Mutating a nanobody against a DUF2846 domain-containing protein

The starting design is a nanobody that sets all three of its binding loops, the CDRs, against strands and a neighboring loop of a DUF2846 domain-containing protein from Bacteroidota. All structures and outcomes here are computed, not measured.

Target sequence: MSMSFYIKIFYTLVWASLRFTSTDTPKAKLFILREREFWGSSVSIIIQGKKIAELSQNRYIEIELPAESTVIEISRNIQEKIEVKAVIKLEANKTYYLKVYRELDYFKDQLMLGRLGTQSALQELKHMKKYDFSAIP

Starting nanobody: QVKLQESGGGLVQPGESLTLSCAVSVRLDDLNSLGWYRQAPGKQREMVASINFNGKINYLDSVKGRFTVSRDNTKNTVKLQMNSLKPEDTAIYYCNARQRTIDGNENYWGQGTQVTVSS

Backbone model:
């Protein structure tokens, strides 16, 4: 093979590598788990002001996000107003597990969002279905 | 690290009005609650007015109908319009912001601005 051929292959591989590394921001991985509790009500998951999922009970989302301060909001479909607003600082190359759950407050039903440890999250994930992002336009 | 800076305090006569303003170092939409507290000499700090992220407003009973809290998301400011001021409204007024992080709650305070209503 000629030297010109090796040079062309090298440039092609470099160009393809640059194209595949075109993501310019560091990323974190985020799981949002929703516990088993309701008979069918979905909640809207809103990240950085954008609705990204309608998450039913006993289901989780897995998403890759920029490594930055991130505002997560949750609304119920019935009321359509934000019930949870929480900030998380996402760090590059880290994985985060969050859980949406209801908290008993004697006379109120409240949605909550909290962090899980990795071991606890993996145990809960065993029994959950993964959210299909093609369900949101 | 939310920074709050109050302005607009001063000395006024009974029945006069003042507007307090609070500059906030972050977007107001990043916060769960914004409001005003006050502390008179020898008394505990008390909530005067608050706005949550859903727009619900709460007032201290003794200021209802006289005080109005508002926020300007474009200017990152919170205001307290104080009408029909009374000597019992004399206090240091503090801007307050609350932010829920995933790991807990954060509570931020300004340095305060003095409001004095002469008796």
């Amino acid at each position: 093979m000629s030297m010109s051929f090796y040079i062309k292959i090298f440039y092609t591989l470099v160009w393809a590598s640059l194209r595949f590394t075109s993501t310019d921001t560091p990323k974190a991985k985020l799981f949002i788990l929703r516990e088993r509790e309701f008979w069918g009500s979905s909640v809207s998951i809103i990240i950085q002001g954008k609705k990204i999922a309608e998450l039913s009970q006993n289901r989780y989302i897995e998403i890759e996000l920029p490594a930055e301060s991130t505002v997560i909001e949750i609304s119920r479909n019935i009321q359509e107003k934000i019930e949870v607003k929480a900030v998380i600082k996402l760090e590059a190359n880290k994985t985060y597990y969050l859980k949406v759950y209801r908290e008993l407050d004697y006379f109120k039903d409240q949605l909550m969002l909290g962090r899980l440890g990795t071991q606890s999250a993996l145990q809960e994930l065993k029994h959950m279905k993964k959210y299909d992002f093609s369900a949101i336009p | 690290q939310v920074k709050l800076q109050e302005s607009g305090g001063g000395l006024v006569q009974p029945g006069e009005s003042l507007t307090l303003s609070c500059a906030v170092s972050v977007r107001l939409d990043d916060l769960n609650s914004l409001g005003w507290y006050r502390q008179a000499p020898g008394k505990q700090r008390e909530m005067v007015a608050s706005i949550n992220f859903n727009g619900k407003i709460n007032y201290l009973d003794s200021v209802k109908g006289r005080f109005t809290v508002s926020r300007d998301n474009t200017k990152n400011t919170v205001k307290l319009q104080m009408n029909s001021l009374k000597p019992e409204d004399t206090a240091i007024y503090y801007c307050n912001a609350r932010q829920r992080t995933i790991d807990g709650n954060e509570n931020y305070w300004g340095q305060g601005t003095q409001v004095t209503v002469s008796s």

Numbering is sequential along each chain and follows no antibody scheme. In CDR1, Asp29 and Asn32 hydrogen-bond to target Lys85. In CDR2, Phe53 rests against target Ile82 and Lys85. In CDR3, Arg100 and Ile102 pair their backbones with that of target Val87, and Asp103 forms a salt bridge with target Arg115. Each mutant is compared with the baseline, the best design so far.

1. What happens with serine in place of Asn32 and glutamate in place of Asp103? The calculation strongly disfavors this mutant. Asn32 bonds to the backbone of target Lys85 and Asp103 pairs with target Arg115, whereas the mutant cannot be placed reliably. Both mutations keep polarity but alter reach, so either could upset a distance-sensitive contact.

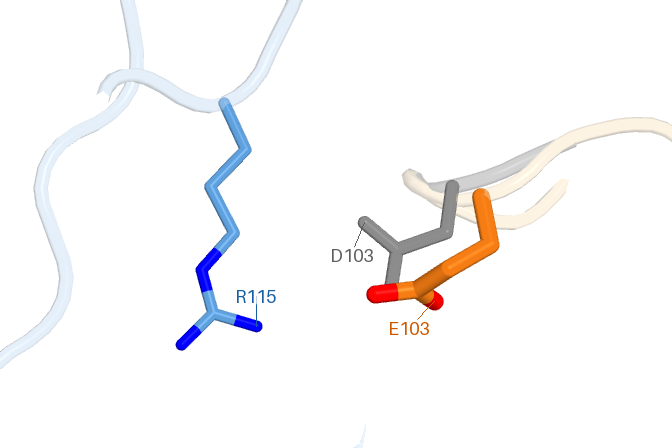
Glutamate in place of Asp103 near target Arg115, with the old side chain gray, the new one orange and target residues blue. Throughout, dashed lines are the polar contacts of just the one model drawn; only those that persist from model to model count as bonds in the text.

2. How does tyrosine fare in place of Phe53? It is strongly disfavored. Phenylalanine lies against target Ile82 and Lys85, and adding a single hydroxyl leaves no dependable model of the complex. This spot may tolerate extra length or polarity poorly.

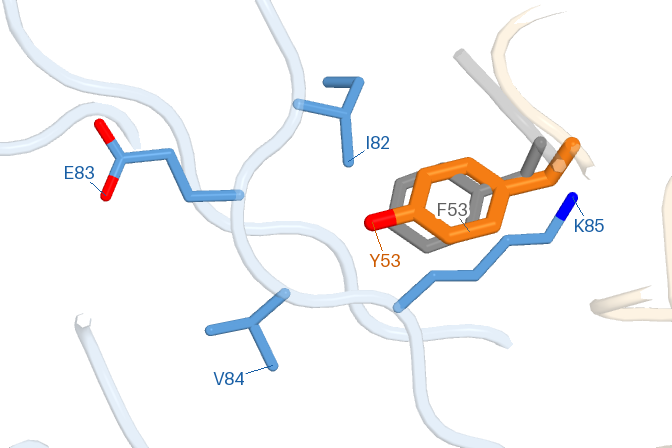
Tyrosine in place of Phe53, beside target Ile82 through Lys85.

3. What if tyrosine in place of Phe53 comes with lysine in place of Ile102? The pair is heavily disfavored, and its position on the target is uncertain. Ile102 nestles among target Ile88, Leu98, Leu113, Gly114 and Arg115, a largely nonpolar patch that would probably resist a positive charge. However, the tyrosine alone already causes a large setback.

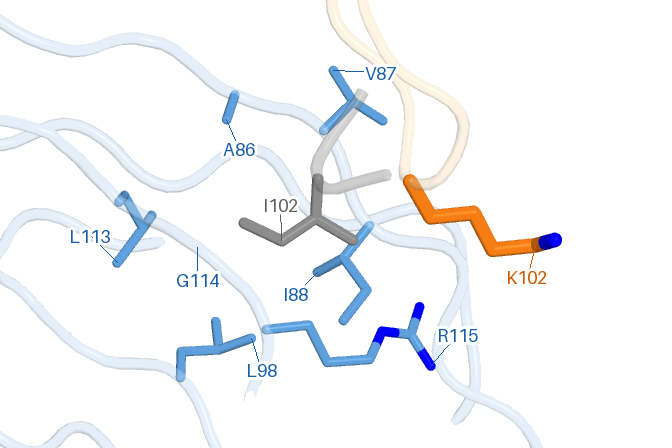
Lysine in place of Ile102, overlaid on the earlier pose near target Ile88, Leu98, Leu113 and Arg115.

4. What does glycine do in place of Ile102? It is strongly disfavored by the calculation, which finds no convincing arrangement. Glycine could in principle keep the backbone hydrogen bond to target Val87, so the likely cost is lost side-chain packing, a floppier loop, or both.

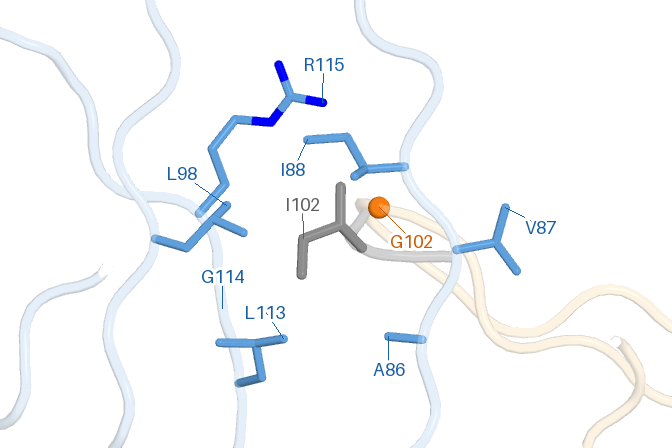
Glycine in place of Ile102, overlaid on the earlier pose near target Val87, Ile88, Leu98 and Leu113.

5. How about alanine in place of Leu31 with asparagine in place of Phe53? This mutant is disfavored by a wide margin and has no trustworthy placement. Leu31 only grazes target Lys85, while Phe53 presses against both it and target Ile82. Making position 53 polar is thus the likelier cause, though the mutations are not tested separately.

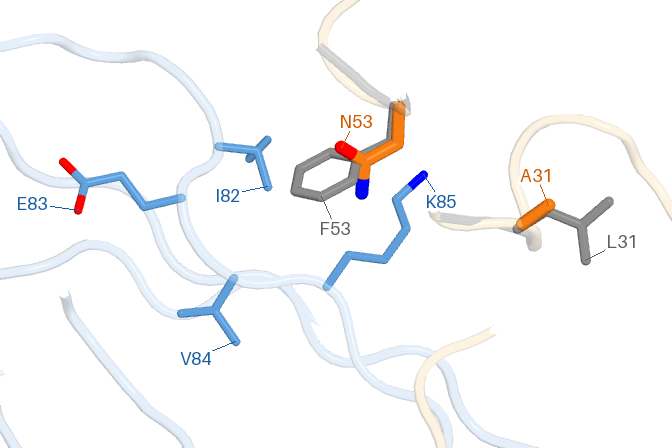
Asparagine in place of Phe53 and alanine in place of Leu31, overlaid on the earlier pose near target Ile82 and Lys85.

6. What comes of leucine in place of Asp30 and isoleucine in place of Leu31? The calculation favors them, and both enter the baseline. Asp30 hardly reaches target Val71 and Val87, but Leu30 settles against Val87. Position 31 still only brushes target Lys85. Trading a charge for a hydrocarbon beside two valines plausibly explains the gain, although Ile31 may contribute.

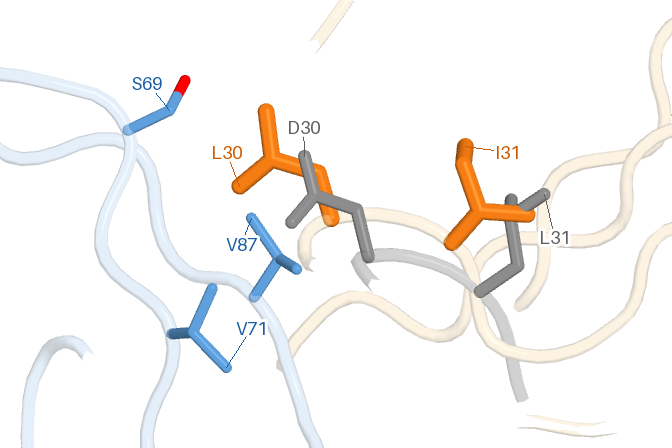
Leucine in place of Asp30 and isoleucine in place of Leu31, with target Ser69, Val71 and Val87.

7. What is the effect of tyrosine in place of Gln99? The mutation is strongly disfavored. Glutamine leans on target Val87, but with tyrosine the complex is no longer predicted with confidence. A broad, rigid ring may not fit where a slender, flexible chain does.

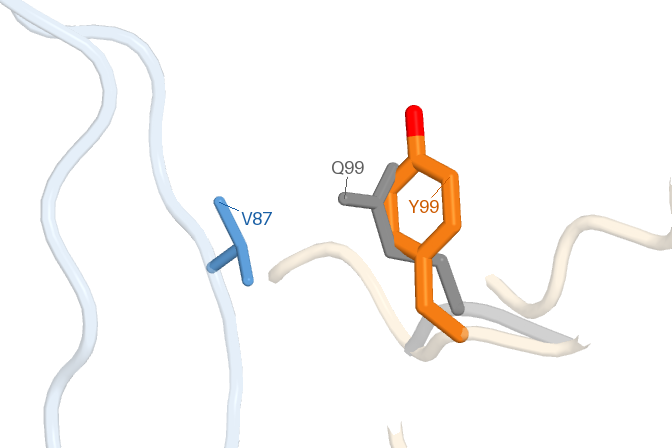
Tyrosine in place of Gln99, beside target Val87.

8. What follows from lysine in place of both Asp29 and Arg100? The calculation disfavors this mutant. Position 29 keeps its backbone hydrogen bond to target Lys85, as position 100 does to target Val87, so the contacts do not explain the result. Repulsion between the new Lys29 and target Lys85 is one possibility.

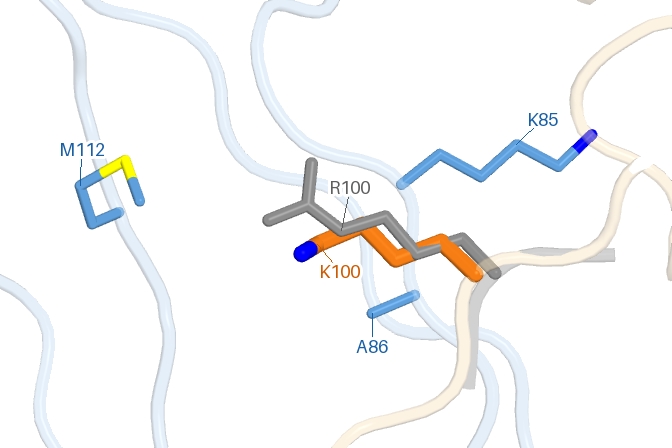
Lysine in place of Arg100, with target Lys85, Ala86 and Met112.

9. How do phenylalanine in place of Asn54, phenylalanine in place of Ile102 and tryptophan in place of Asp103 fare together? They are heavily disfavored, and no reliable complex emerges. Asn54 only skims target Lys81 and Ile82, but Ile102 occupies the nonpolar patch and Asp103 pairs with target Arg115. Tryptophan cannot make that salt bridge, and any of the rings might crowd the interface.

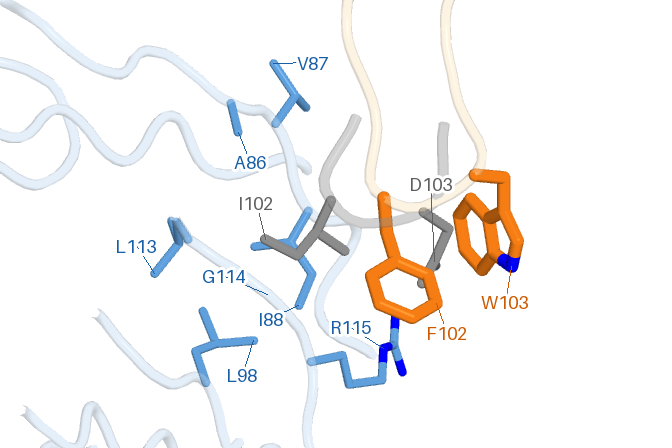
Phenylalanine in place of Ile102 and tryptophan in place of Asp103, overlaid on the earlier pose near target Ile88, Leu98, Leu113 and Arg115.

10. What about valine in place of Leu30 with leucine in place of Asp103? The calculation strongly disfavors the combination and leaves its placement unresolved. The shorter valine may lose leucine's contact with target Val87, and an uncharged residue at 103 cannot form the salt bridge to target Arg115. Either could be responsible.

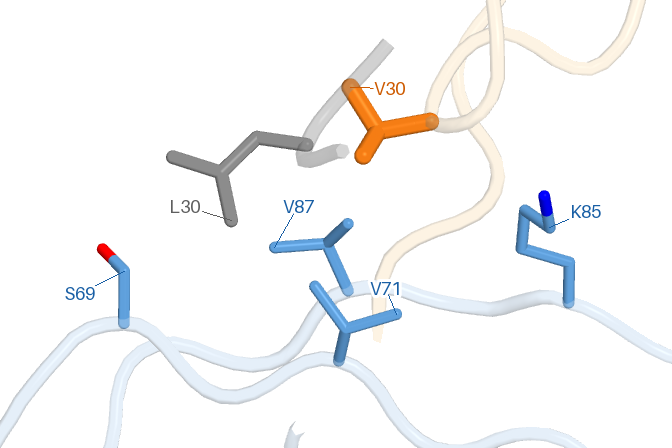
Valine in place of Leu30, with target Ser69, Val71, Lys85 and Val87.

11. Where do alanine in place of Asp29 and phenylalanine in place of Arg98 lead? This mutant is favored and becomes the baseline. Ala29 retains the backbone hydrogen bond to target Lys85, while binder position 98 makes no lasting target contact before or after. Ile31 gains a backbone bond to target Lys85, and Ile102 loses touch with target Gly114. The loops may be settling differently, through either mutation.

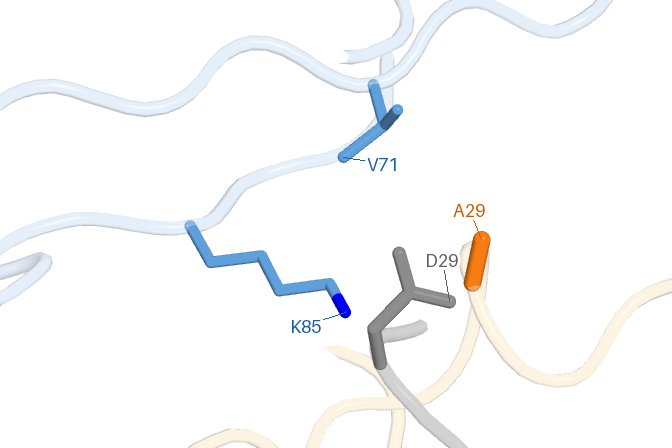
Alanine in place of Asp29, with target Val71 and Lys85.

12. What results from phenylalanine in place of Ile31, aspartate in place of Gly55 and tyrosine in place of Glu106? The calculation favors the trio, and all are carried forward. Position 31 keeps its backbone bond to target Lys85, and positions 55 and 106 still lack a consistent partner on the target. Elsewhere, Arg27 gains a hydrogen bond to the backbone of target Ser69, Asn54 meets target Lys81, and Thr101 meets target Val87. The benefit appears indirect and cannot be assigned to one mutation.

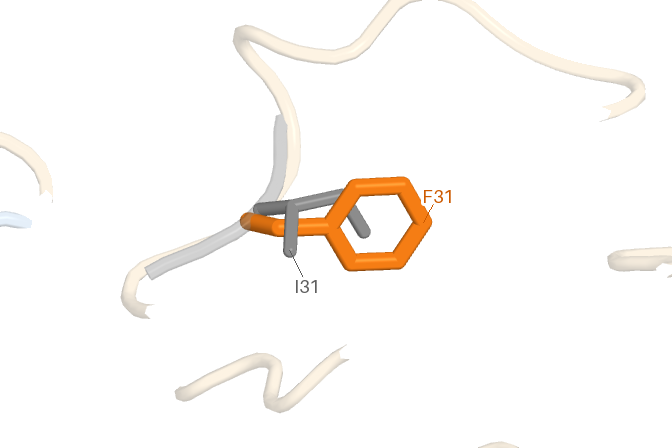
Phenylalanine in place of Ile31, with no target residue near enough to draw.

13. How does valine do in place of Phe53? It is favored by the calculation and joins the baseline. Valine lies against target Ile82 and Lys85 just as the ring did, so the contacts alone do not explain the gain. Taken with the tyrosine and asparagine mutants, it suggests that a compact nonpolar side chain suits this spot.

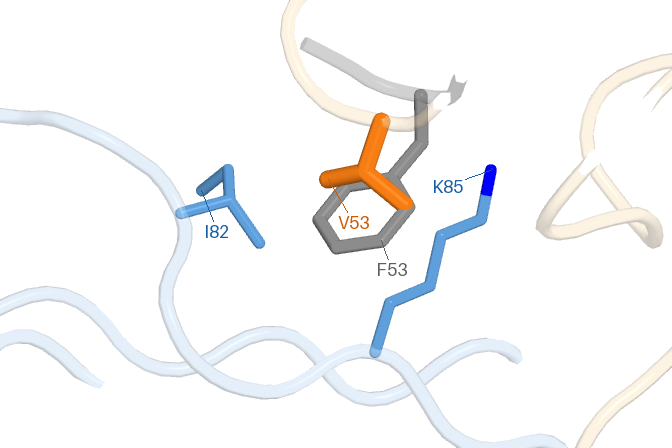
Valine in place of Phe53, beside target Ile82 and Lys85.

14. What happens with histidine in place of Phe31 and arginine in place of Asn32? The pair is strongly disfavored. Both baseline residues hydrogen-bond to target Lys85, while the mutant finds no credible fit. Arginine may be too long to reproduce asparagine's bond to the target backbone, though histidine could share the blame.

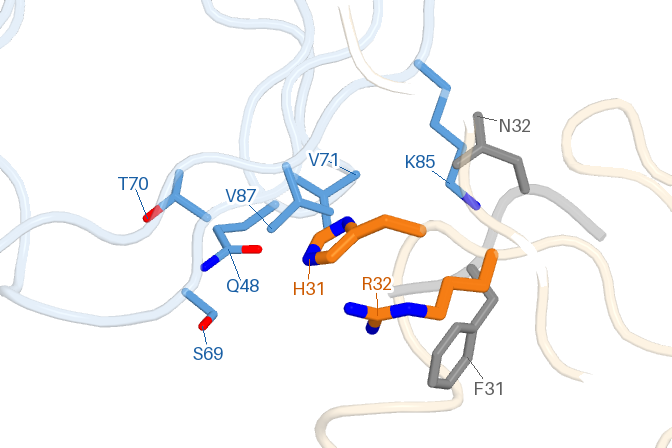
Histidine in place of Phe31 and arginine in place of Asn32, overlaid on the earlier pose near target Val71, Lys85 and Val87.

15. What does tryptophan do in place of Asn54? The calculation disfavors it by a wide margin. In this baseline, Asn54 rests against target Lys81 and Ile82 and hydrogen-bonds to the Ile82 backbone. Tryptophan touches both residues but loses the bond, and neighboring Val53 loses its own contact with target Ile82. The bulky ring seems to sacrifice a precise polar contact while disturbing the packing next door.

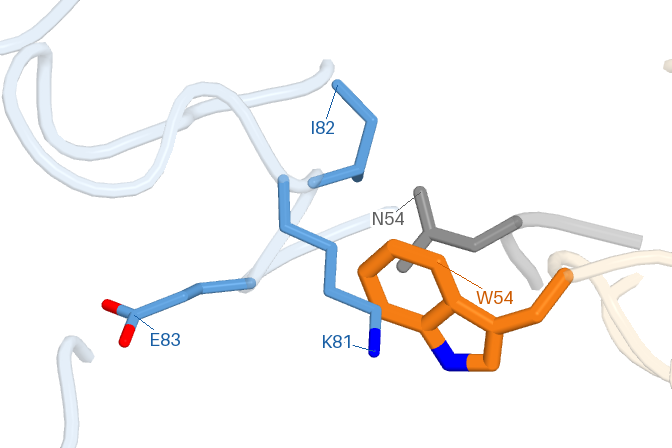
Tryptophan in place of Asn54, with target Lys81, Ile82 and Glu83.

The best design overall is mutant 13, which the calculation strongly favors over the start and whose interface is predicted with confidence. It carries Ala29, Leu30, Phe31, Val53, Asp55, Phe98 and Tyr106.

Final nanobody: QVKLQESGGGLVQPGESLTLSCAVSVRLALFNSLGWYRQAPGKQREMVASINVNDKINYLDSVKGRFTVSRDNTKNTVKLQMNSLKPEDTAIYYCNAFQRTIDGNYNYWGQGTQVTVSS

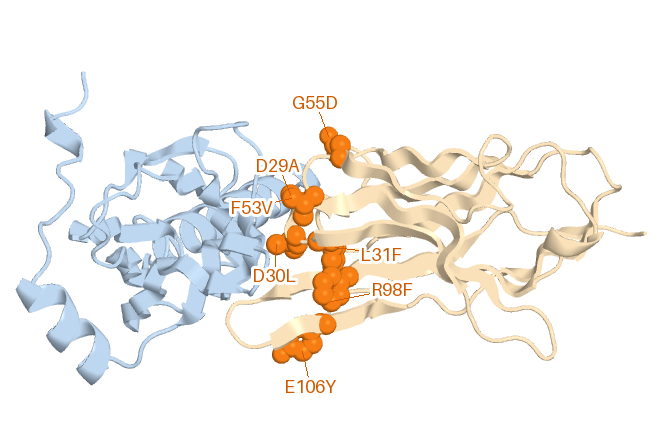
The whole final complex, with the target pale blue, the binder pale orange and side chains that differ from the start as orange spheres.

Against this target, the predictions favor a binder that hydrogen-bonds along the strand bearing Lys85 and Val87. The binder backbone does much of this work, at positions 29 and 31 for Lys85 and at 100 and 102 for Val87. Nonpolar side chains fill in around it: leucine at 30 against target Val87, a compact valine at 53 against target Ile82 and Lys85, and isoleucine at 102 among target Ile88, Leu98 and Leu113. Binder Gln99 and Thr101 add further packing against Val87.

The favored polar contacts come mostly from short side chains, with Asn32 and Asn54 bonding to the target backbone and Asp103 pairing with target Arg115, although 32 and 103 are only ever changed alongside other positions. The longer Arg27 reaches target Gln48 and Ser69. The predictions argue most directly against tyrosine at 53 or 99, tryptophan at 54 and glycine at 102, and more tentatively against replacing Asn32 or Asp103.